The target was the bacterial UPF0102 protein Flexsi_2194.

Target sequence: MFTQKRGKEGEKKAEQFLRKKGYQIIARNYRTPVGEIDIIAEKNGELVFIEVKKRSSSKFGIGAEAVTAQKQNKIIRSAQLYMKRFCEGETNCRFDVISIDAKNIRHIENAFTA

Starting nanobody, numbered sequentially along the chain: QVQLVESGGALVQPGGSLRLSCAASGFSPFHPAMRWYRQAPGKEREWVAYIDGINGDTSYEDSVKGRFTISRDDARNTVYLQMNSLKPEDTAVYYCAKGYPYSDSEELMSWGQGTQVTVSS

This is the structural model for those sequences.
Amino acid sequence: MFTQKRGKEGEKKAEQFLRKKGYQIIARNYRTPVGEIDIIAEKNGELVFIEVKKRSSSKFGIGAEAVTAQKQNKIIRSAQLYMKRFCEGETNCRFDVISIDAKNIRHIENAFTA
Amino acid sequence: QVQLVESGGALVQPGGSLRLSCAASGFSPFHPAMRWYRQAPGKEREWVAYIDGINGDTSYEDSVKGRFTISRDDARNTVYLQMNSLKPEDTAVYYCAKGYPYSDSEELMSWGQGTQVTVSS
Repeated sequence: MFTQKRGKEGEKKAEQFLRKKGYQIIARNYRTPVGEIDIIAEKNGELVFIEVKKRSSSKFGIGAEAVTAQKQNKIIRSAQLYMKRFCEGETNCRFDVISIDAKNIRHIENAFTA
Repeated sequence: QVQLVESGGALVQPGGSLRLSCAASGFSPFHPAMRWYRQAPGKEREWVAYIDGINGDTSYEDSVKGRFTISRDDARNTVYLQMNSLKPEDTAVYYCAKGYPYSDSEELMSWGQGTQVTVSS
């Protein structure tokens, strides 16, 4: 319950940040049988699949924003299902991470690839 | 580019029912939301109903709640507006539009040509 509540707050901050950067939000919390995607957005004709990470402390390693290989695979498979349902195979896409803590939002474009 | 064609508009008596259809040609990966608008003579175009093409959430303008139902048939790439308990005030050209789920900017939507609904004795 609390984790879900904090996740939704972080996703709202990520959405506001993305809108200020000119993104259009396509979907929130897109769920599939193989995983979920926090935000799907579009900018300049490119489809962007976004994982929102909430940092719980100010302590940092270089990999604090990293998405595990298992999570990457679930996001990629879910994006493939989205594209199969809504796209004809010419849509450019990328996978981004938005990392949020109490003070900062960081947007890592092309954080991983399929 | 997506093309939208509305159909089903007709002349009906008050209290009658109609079902409008909006057939889409092509895919629109950035514009999964479908909306119905209407424009009565001498009035600005107004929003009527909304359906999220991804999760199927719906919403309605207050004056049509309980009387109108938006639905979709993904296999036919078609959206419907079932209109019940029609009133003379529902007389309008009805348009479907395809756009972003979380933006109501009409300039970003793709529009059909409209279908006339007339409710009169």

All structures and binding effects described here were computed, and none was measured.

## G53→L

Binder G53, in CDR2, made a backbone hydrogen bond to target R85. The G53→L variant was predicted to bind far more strongly than the starting nanobody and became the working design, the base for further mutations.

L53 kept that hydrogen bond and added no steady contact. Binder F27 lost its packing against target F86, and binder D74 its salt bridge to target R85. These contacts did not explain the gain.

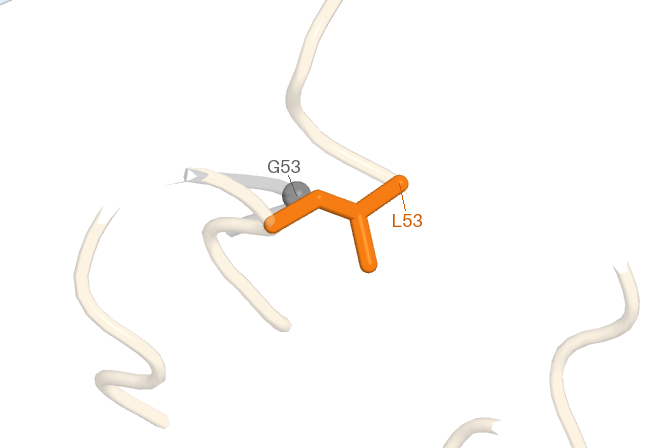
G53→L, with the old side chain gray and the new one orange; target residues, blue in the close-ups, were too distant to draw here. Dashes in these pictures mark polar contacts in a single prediction; a bond that most other predictions lack is treated as absent in the text.

## Y50→L and Y102→R

Binder Y50, in CDR2, had no lasting contact with the target, while Y102, in CDR3, lay against target I25, I26 and R28. After Y50→L and Y102→R, the binder showed a large loss in predicted affinity relative to the working design, and neither was kept.

L50 also stayed out of contact. R102 formed a salt bridge with target E15 but sat near the positive charges of R19 and R28. Lost aromatic packing and repulsion were plausible causes, although this variant could not separate the two mutations.

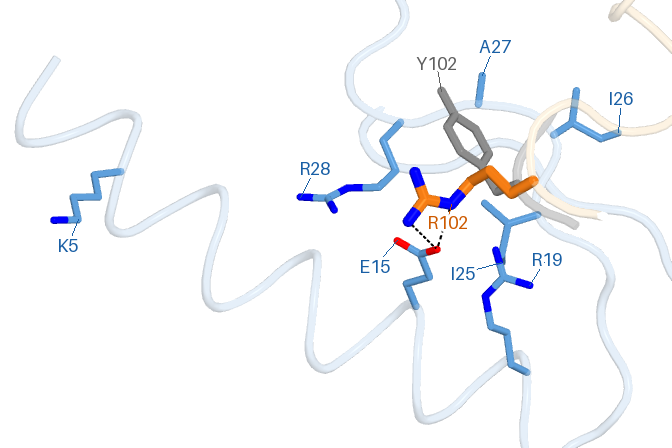
Y102→R among target E15, R19, I25, I26 and R28.

## F30→G

Binder F30, in CDR1, nestled against target I26, E42, G45, L47 and T91. The F30→G form was modelled to grip the target less tightly than the working design, so F30 stayed.

G30 only grazed target I26, E42, L47 and Y82. New contacts appeared elsewhere, including a restored salt bridge from binder D74 to target R85, but they apparently could not make up for the surface the phenyl ring had covered.

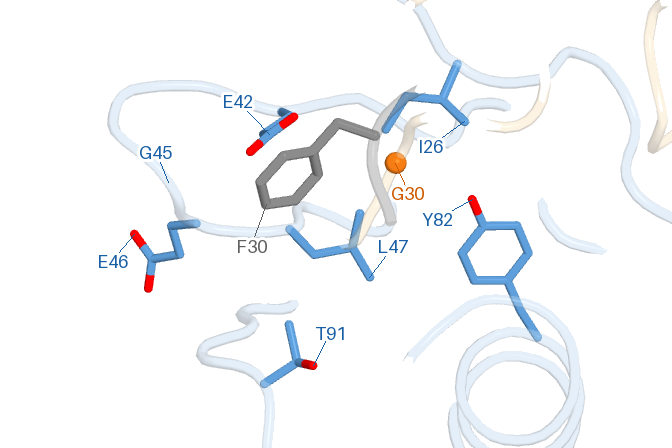
F30→G with target I26, E42, G45, L47, Y82 and T91.

## D104→A

Binder D104, in CDR3, made no consistent contact with the target. Against the working design, the D104→A variant roughly tied on predicted affinity and was not adopted.

A104 was similarly unengaged, suggesting that the charge here mattered little. The backbone hydrogen bond from binder L53 to target R85 disappeared at no evident cost.

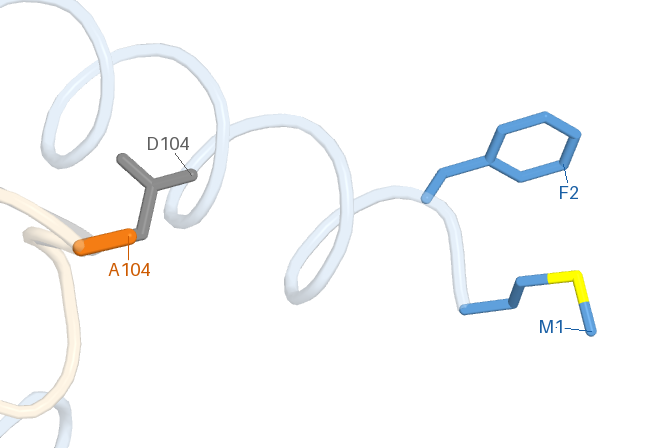
D104→A with target M1 and F2.

## P32→V and P101→D

Binder P32, in CDR1, and P101, in CDR3, both rested on target I26. Together, P32→V and P101→D sharply reduced computed binding relative to the working design, and the pair was dropped.

The variant could not be placed reliably on the target, so its contacts were unknown. A carboxylate beside the hydrophobic I26 may have been costly, as may the extra flexibility from losing prolines, but neither mutation could be singled out.

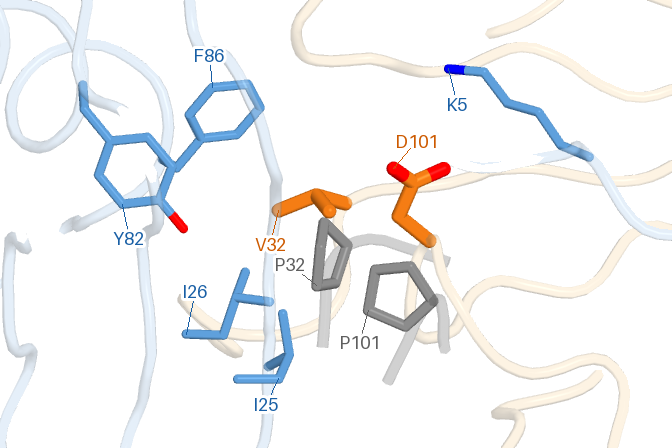
P32→V and P101→D with target I25, I26, Y82 and F86.

## P101→L

This mutation replaced binder P101, which touched target I26, with a larger nonpolar residue. The P101→L variant was expected to bind more weakly than the working design and was set aside.

L101 met target A27 instead. Binder I54 also lost contact with I26, while binder Y102 gained a hydrogen bond to the backbone of target R28. Proline's compact, rigid ring probably seated CDR3 on I26 in a way that hydrophobicity alone could not.

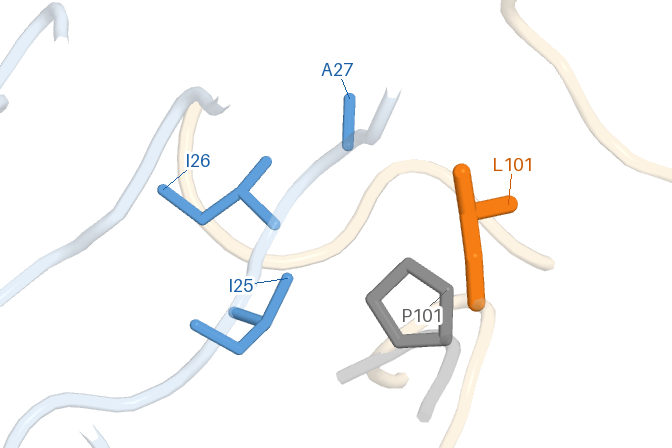
P101→L beside target I25, I26 and A27.

## Y102→R

Here binder Y102, lying across target I25, I26 and R28, was mutated with Y50 left intact. After Y102→R alone, predicted affinity fell far below that of the working design, which kept its tyrosine.

R102 again paired with target E15 while approaching R19 and R28. This mutation was thus sufficient for a large loss without Y50→L. The salt bridge seemed a poor trade for the ring's packing, especially with like charges nearby.

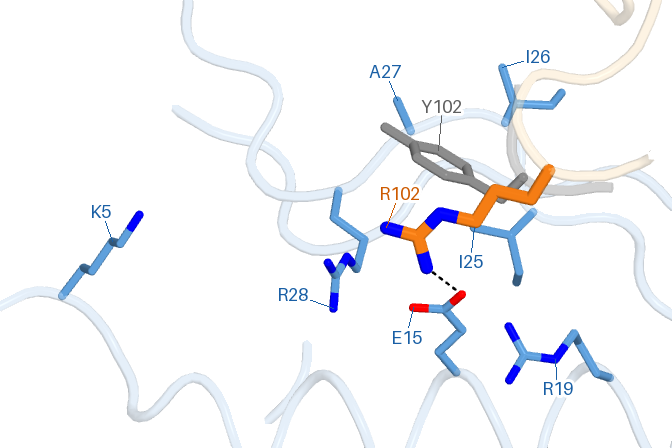
Y102→R with target E15, R19 and the stretch from I25 to R28.

## I54→V and S103→D

Binder I54, in CDR2, contacted target I26, Y30, Y82 and F86, while S103, in CDR3, only brushed target Q24. The form carrying I54→V and S103→D was predicted to hold the target more tightly than the working design, and both mutations were carried forward.

V54 retained target Y30 and F86, and D103 packed against Q24 and hydrogen-bonded to it. Binder F27 picked up target F86 and C87, and target I26 gained contact with binder Y100 while losing F30. A carboxylate is a good acceptor for a glutamine amide, so the new bond may have helped, but credit could not be divided between the mutations.

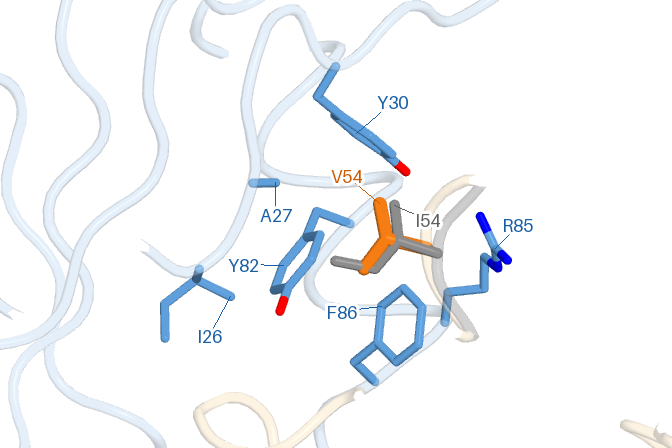
I54→V among target I26, Y30, Y82 and F86.

## Y102→E

In the updated working design, binder Y102 leaned on target I25 and R28. Against that design, the Y102→E variant lost heavily on computed affinity and was discarded.

E102 made salt bridges with target R19 and R28, but the ring's contacts vanished, and binder D103 no longer packed against target Q24. With both charges faring poorly at position 102, packing appeared to matter more there than charge pairing. Surface salt bridges often barely repay the cost of shedding water.

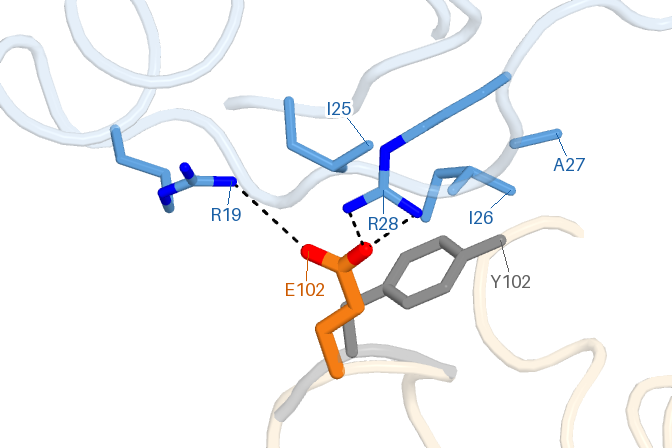
Y102→E with target R19, I25, I26 and R28.

## P32→V

Binder P32, which sat against target I26, was this time mutated alone. P32→V improved predicted binding over the working design and was incorporated into it.

V32 contacted target F86 instead, and binder F27 lost its contact with target C87. The branched, nonpolar side chain plausibly suited the F86 ring. The result also pointed to P101→D as the likelier liability in the earlier pair, though the working design had changed in between.

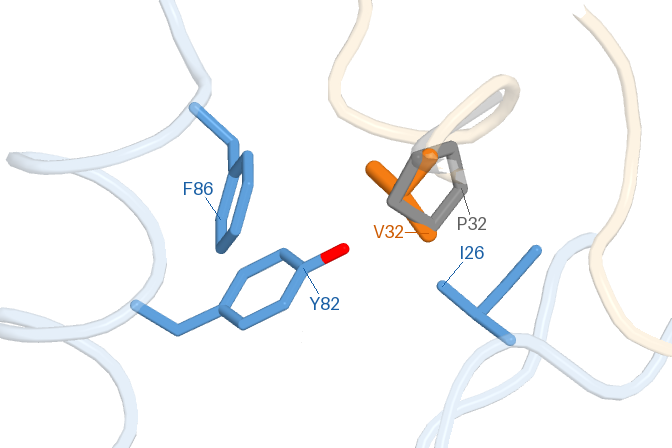
P32→V with target I26, Y82 and F86.

## Y100→N

Binder Y100, in CDR3, covered target Q24 and I26 and hydrogen-bonded to E42. The Y100→N variant was predicted to bind far more weakly than the working design and was not retained.

No dependable model of the complex emerged, leaving no new contacts to interpret. Asparagine can form hydrogen bonds, but it presumably lacked the reach and broad surface of tyrosine.

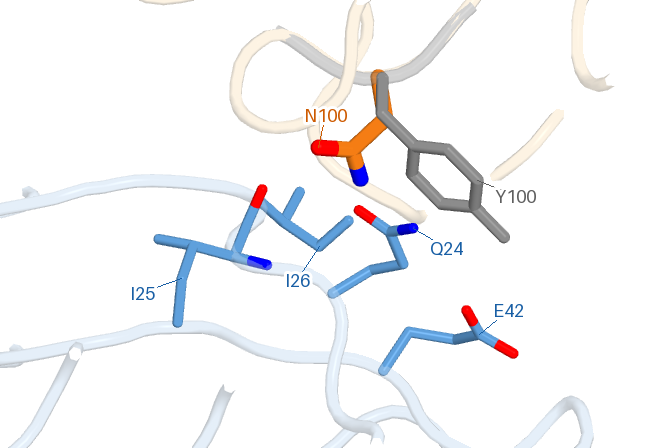
Y100→N laid onto the earlier design's pose, with target Q24, I25, I26 and E42.

## Y102→V

The ring of binder Y102 now spanned target I25, I26 and R28. After Y102→V, the binder showed a loss in modelled affinity, and the working design was unchanged.

V102 reached only I25. The penalty was milder than those seen with arginine or glutamate, consistent with a small nonpolar residue preserving part of the packing without bringing in a charge.

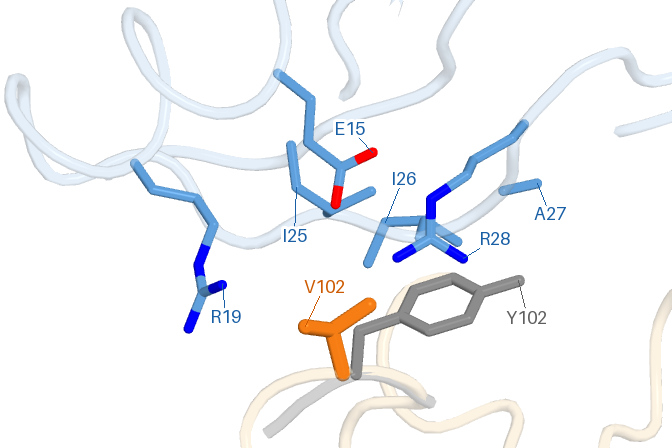
Y102→V near target R19, I25, I26 and R28.

## Y100→R and L108→I

In CDR3, binder Y100 engaged target Q24, I26 and E42, whereas L108 made only glancing contact with Q24. The form with Y100→R and L108→I was expected to grip far less tightly than the working design, and neither mutation went forward.

R100 formed a salt bridge with E42 without reproducing the ring's packing, and I108 had no stable contact. Binder D103 came away from target Q24, and binder F30 from target T91, although binder F27 and Y102 gained contacts. Losing the tyrosine was the likelier cause, but L108→I could not be excluded.

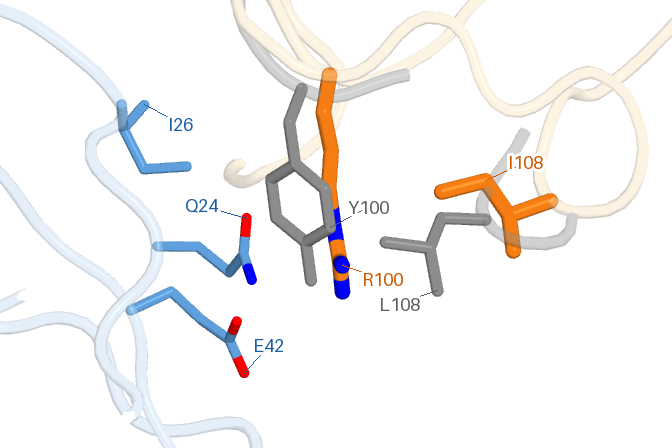
Y100→R and L108→I with target Q24, I26 and E42.

## P29→F

Binder P29, in CDR1, was tucked against target L47 and C87, with a backbone hydrogen bond to Y82. The P29→F variant trailed the working design by a wide margin in predicted affinity, so the proline remained.

Its position on the target was too uncertain to assign contacts. Phenylalanine may have been too bulky for the site, or the loop may have relied on proline for its shape.

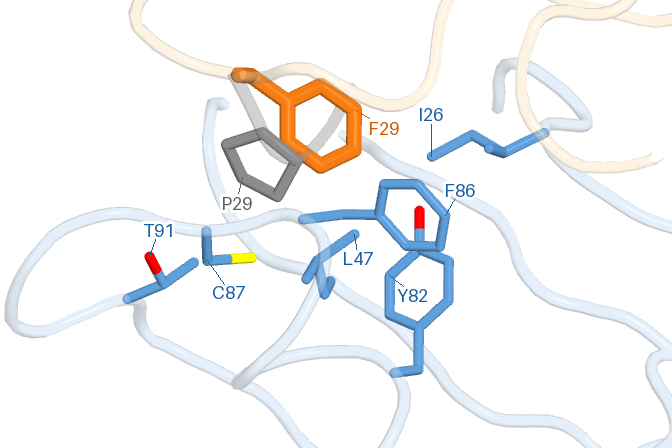
P29→F among target L47, Y82, F86, C87 and T91.

## Y100→L

This mutation removed both the ring of binder Y100, which lay on target Q24 and I26, and its hydroxyl, the apparent partner of E42. Y100→L greatly reduced computed binding relative to the working design and was rejected.

L100 touched only Q24. Binder D103 again lost target Q24 and binder F30 lost target T91, while binder V54 gained target A27. Taken together, the variants at position 100 suggested that tyrosine supplied packing and a hydrogen bond at once, and also supported neighbouring contacts.

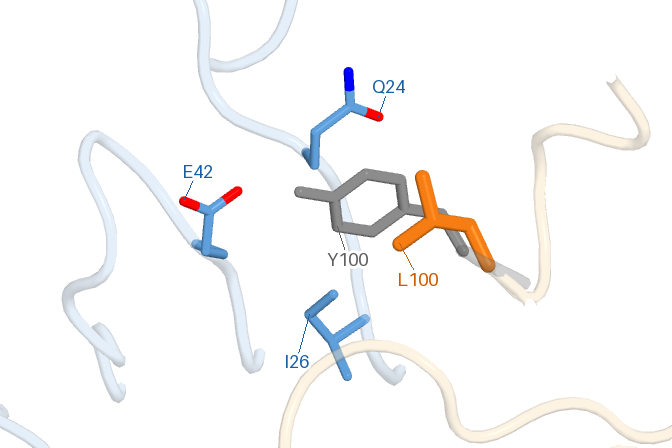
Y100→L beside target Q24, I26 and E42.

## D103→A

Binder D103 pressed against target Q24 and shared a hydrogen bond with it. The D103→A variant was predicted to show weaker binding than the working design, so the aspartate was kept.

A103 scarcely reached Q24, much like the original serine. This supported a contribution from the D103 contact, without settling how much I54→V had added to the earlier gain.

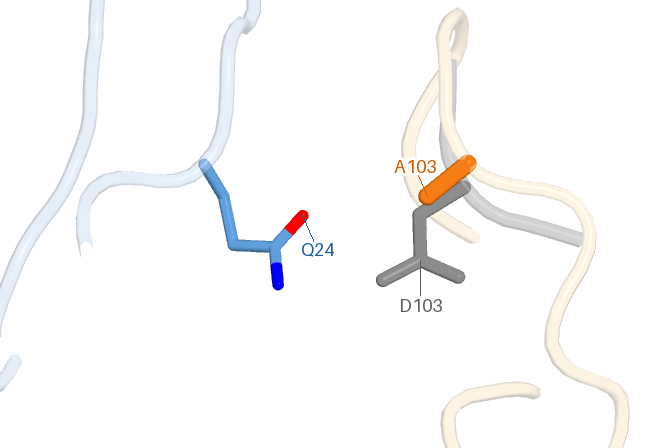
D103→A next to target Q24.

## V54→L

Binder V54 sat against the rings of target Y30 and F86. After V54→L, predicted affinity dropped below that of the working design, and valine stayed.

L54 contacted target I26, A27, Y82 and F86 but lost Y30, which both valine and isoleucine had touched. A β-branched shape that met Y30 may have mattered more than a wider spread of contacts.

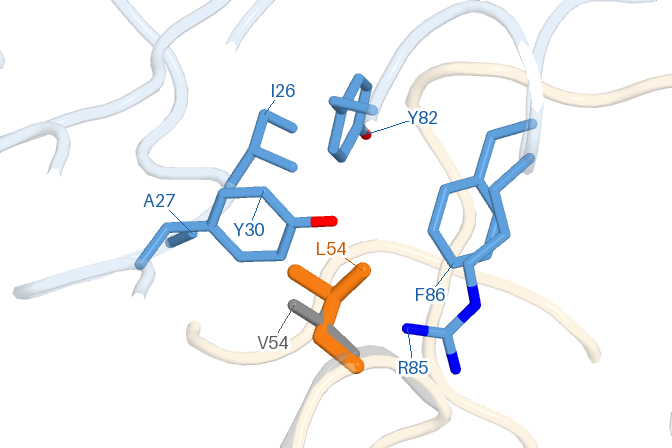
V54→L among target I26, A27, Y30, Y82 and F86.

## The final design and the target's preferences

The highest-ranked design carried P32→V, G53→L, I54→V and S103→D. It was predicted to bind far more strongly than the starting nanobody, and its interface was modelled with confidence.

Final sequence: QVQLVESGGALVQPGGSLRLSCAASGFSPFHVAMRWYRQAPGKEREWVAYIDLVNGDTSYEDSVKGRFTISRDDARNTVYLQMNSLKPEDTAVYYCAKGYPYDDSEELMSWGQGTQVTVSS

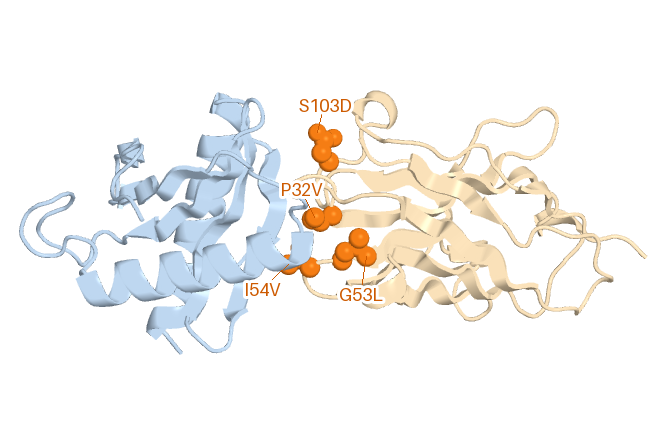
The whole final complex, with the target pale blue, the binder pale orange and the side chains that differ from the start as orange spheres.

The predictions favored aromatic binder residues against the target's strands: F30 on E42 and L47, Y100 on Q24 and I26 with a hydrogen bond to E42, and Y102 across I25, I26 and R28. Alongside these, they favored prolines at binder positions 29 and 101, and a hydrogen-bond acceptor such as aspartate at 103, facing target Q24. Compact valines at binder positions 32 and 54 suited the aromatic patch around target F86. Leucine was strongly preferred to glycine at binder position 53, for reasons the contacts did not reveal.

The predictions disfavored removing those aromatic rings, placing either charge at binder position 102, and putting bulkier residues at 29, 54 or 101. No variant that exchanged an interface tyrosine for a salt bridge came close to the working design in predicted affinity.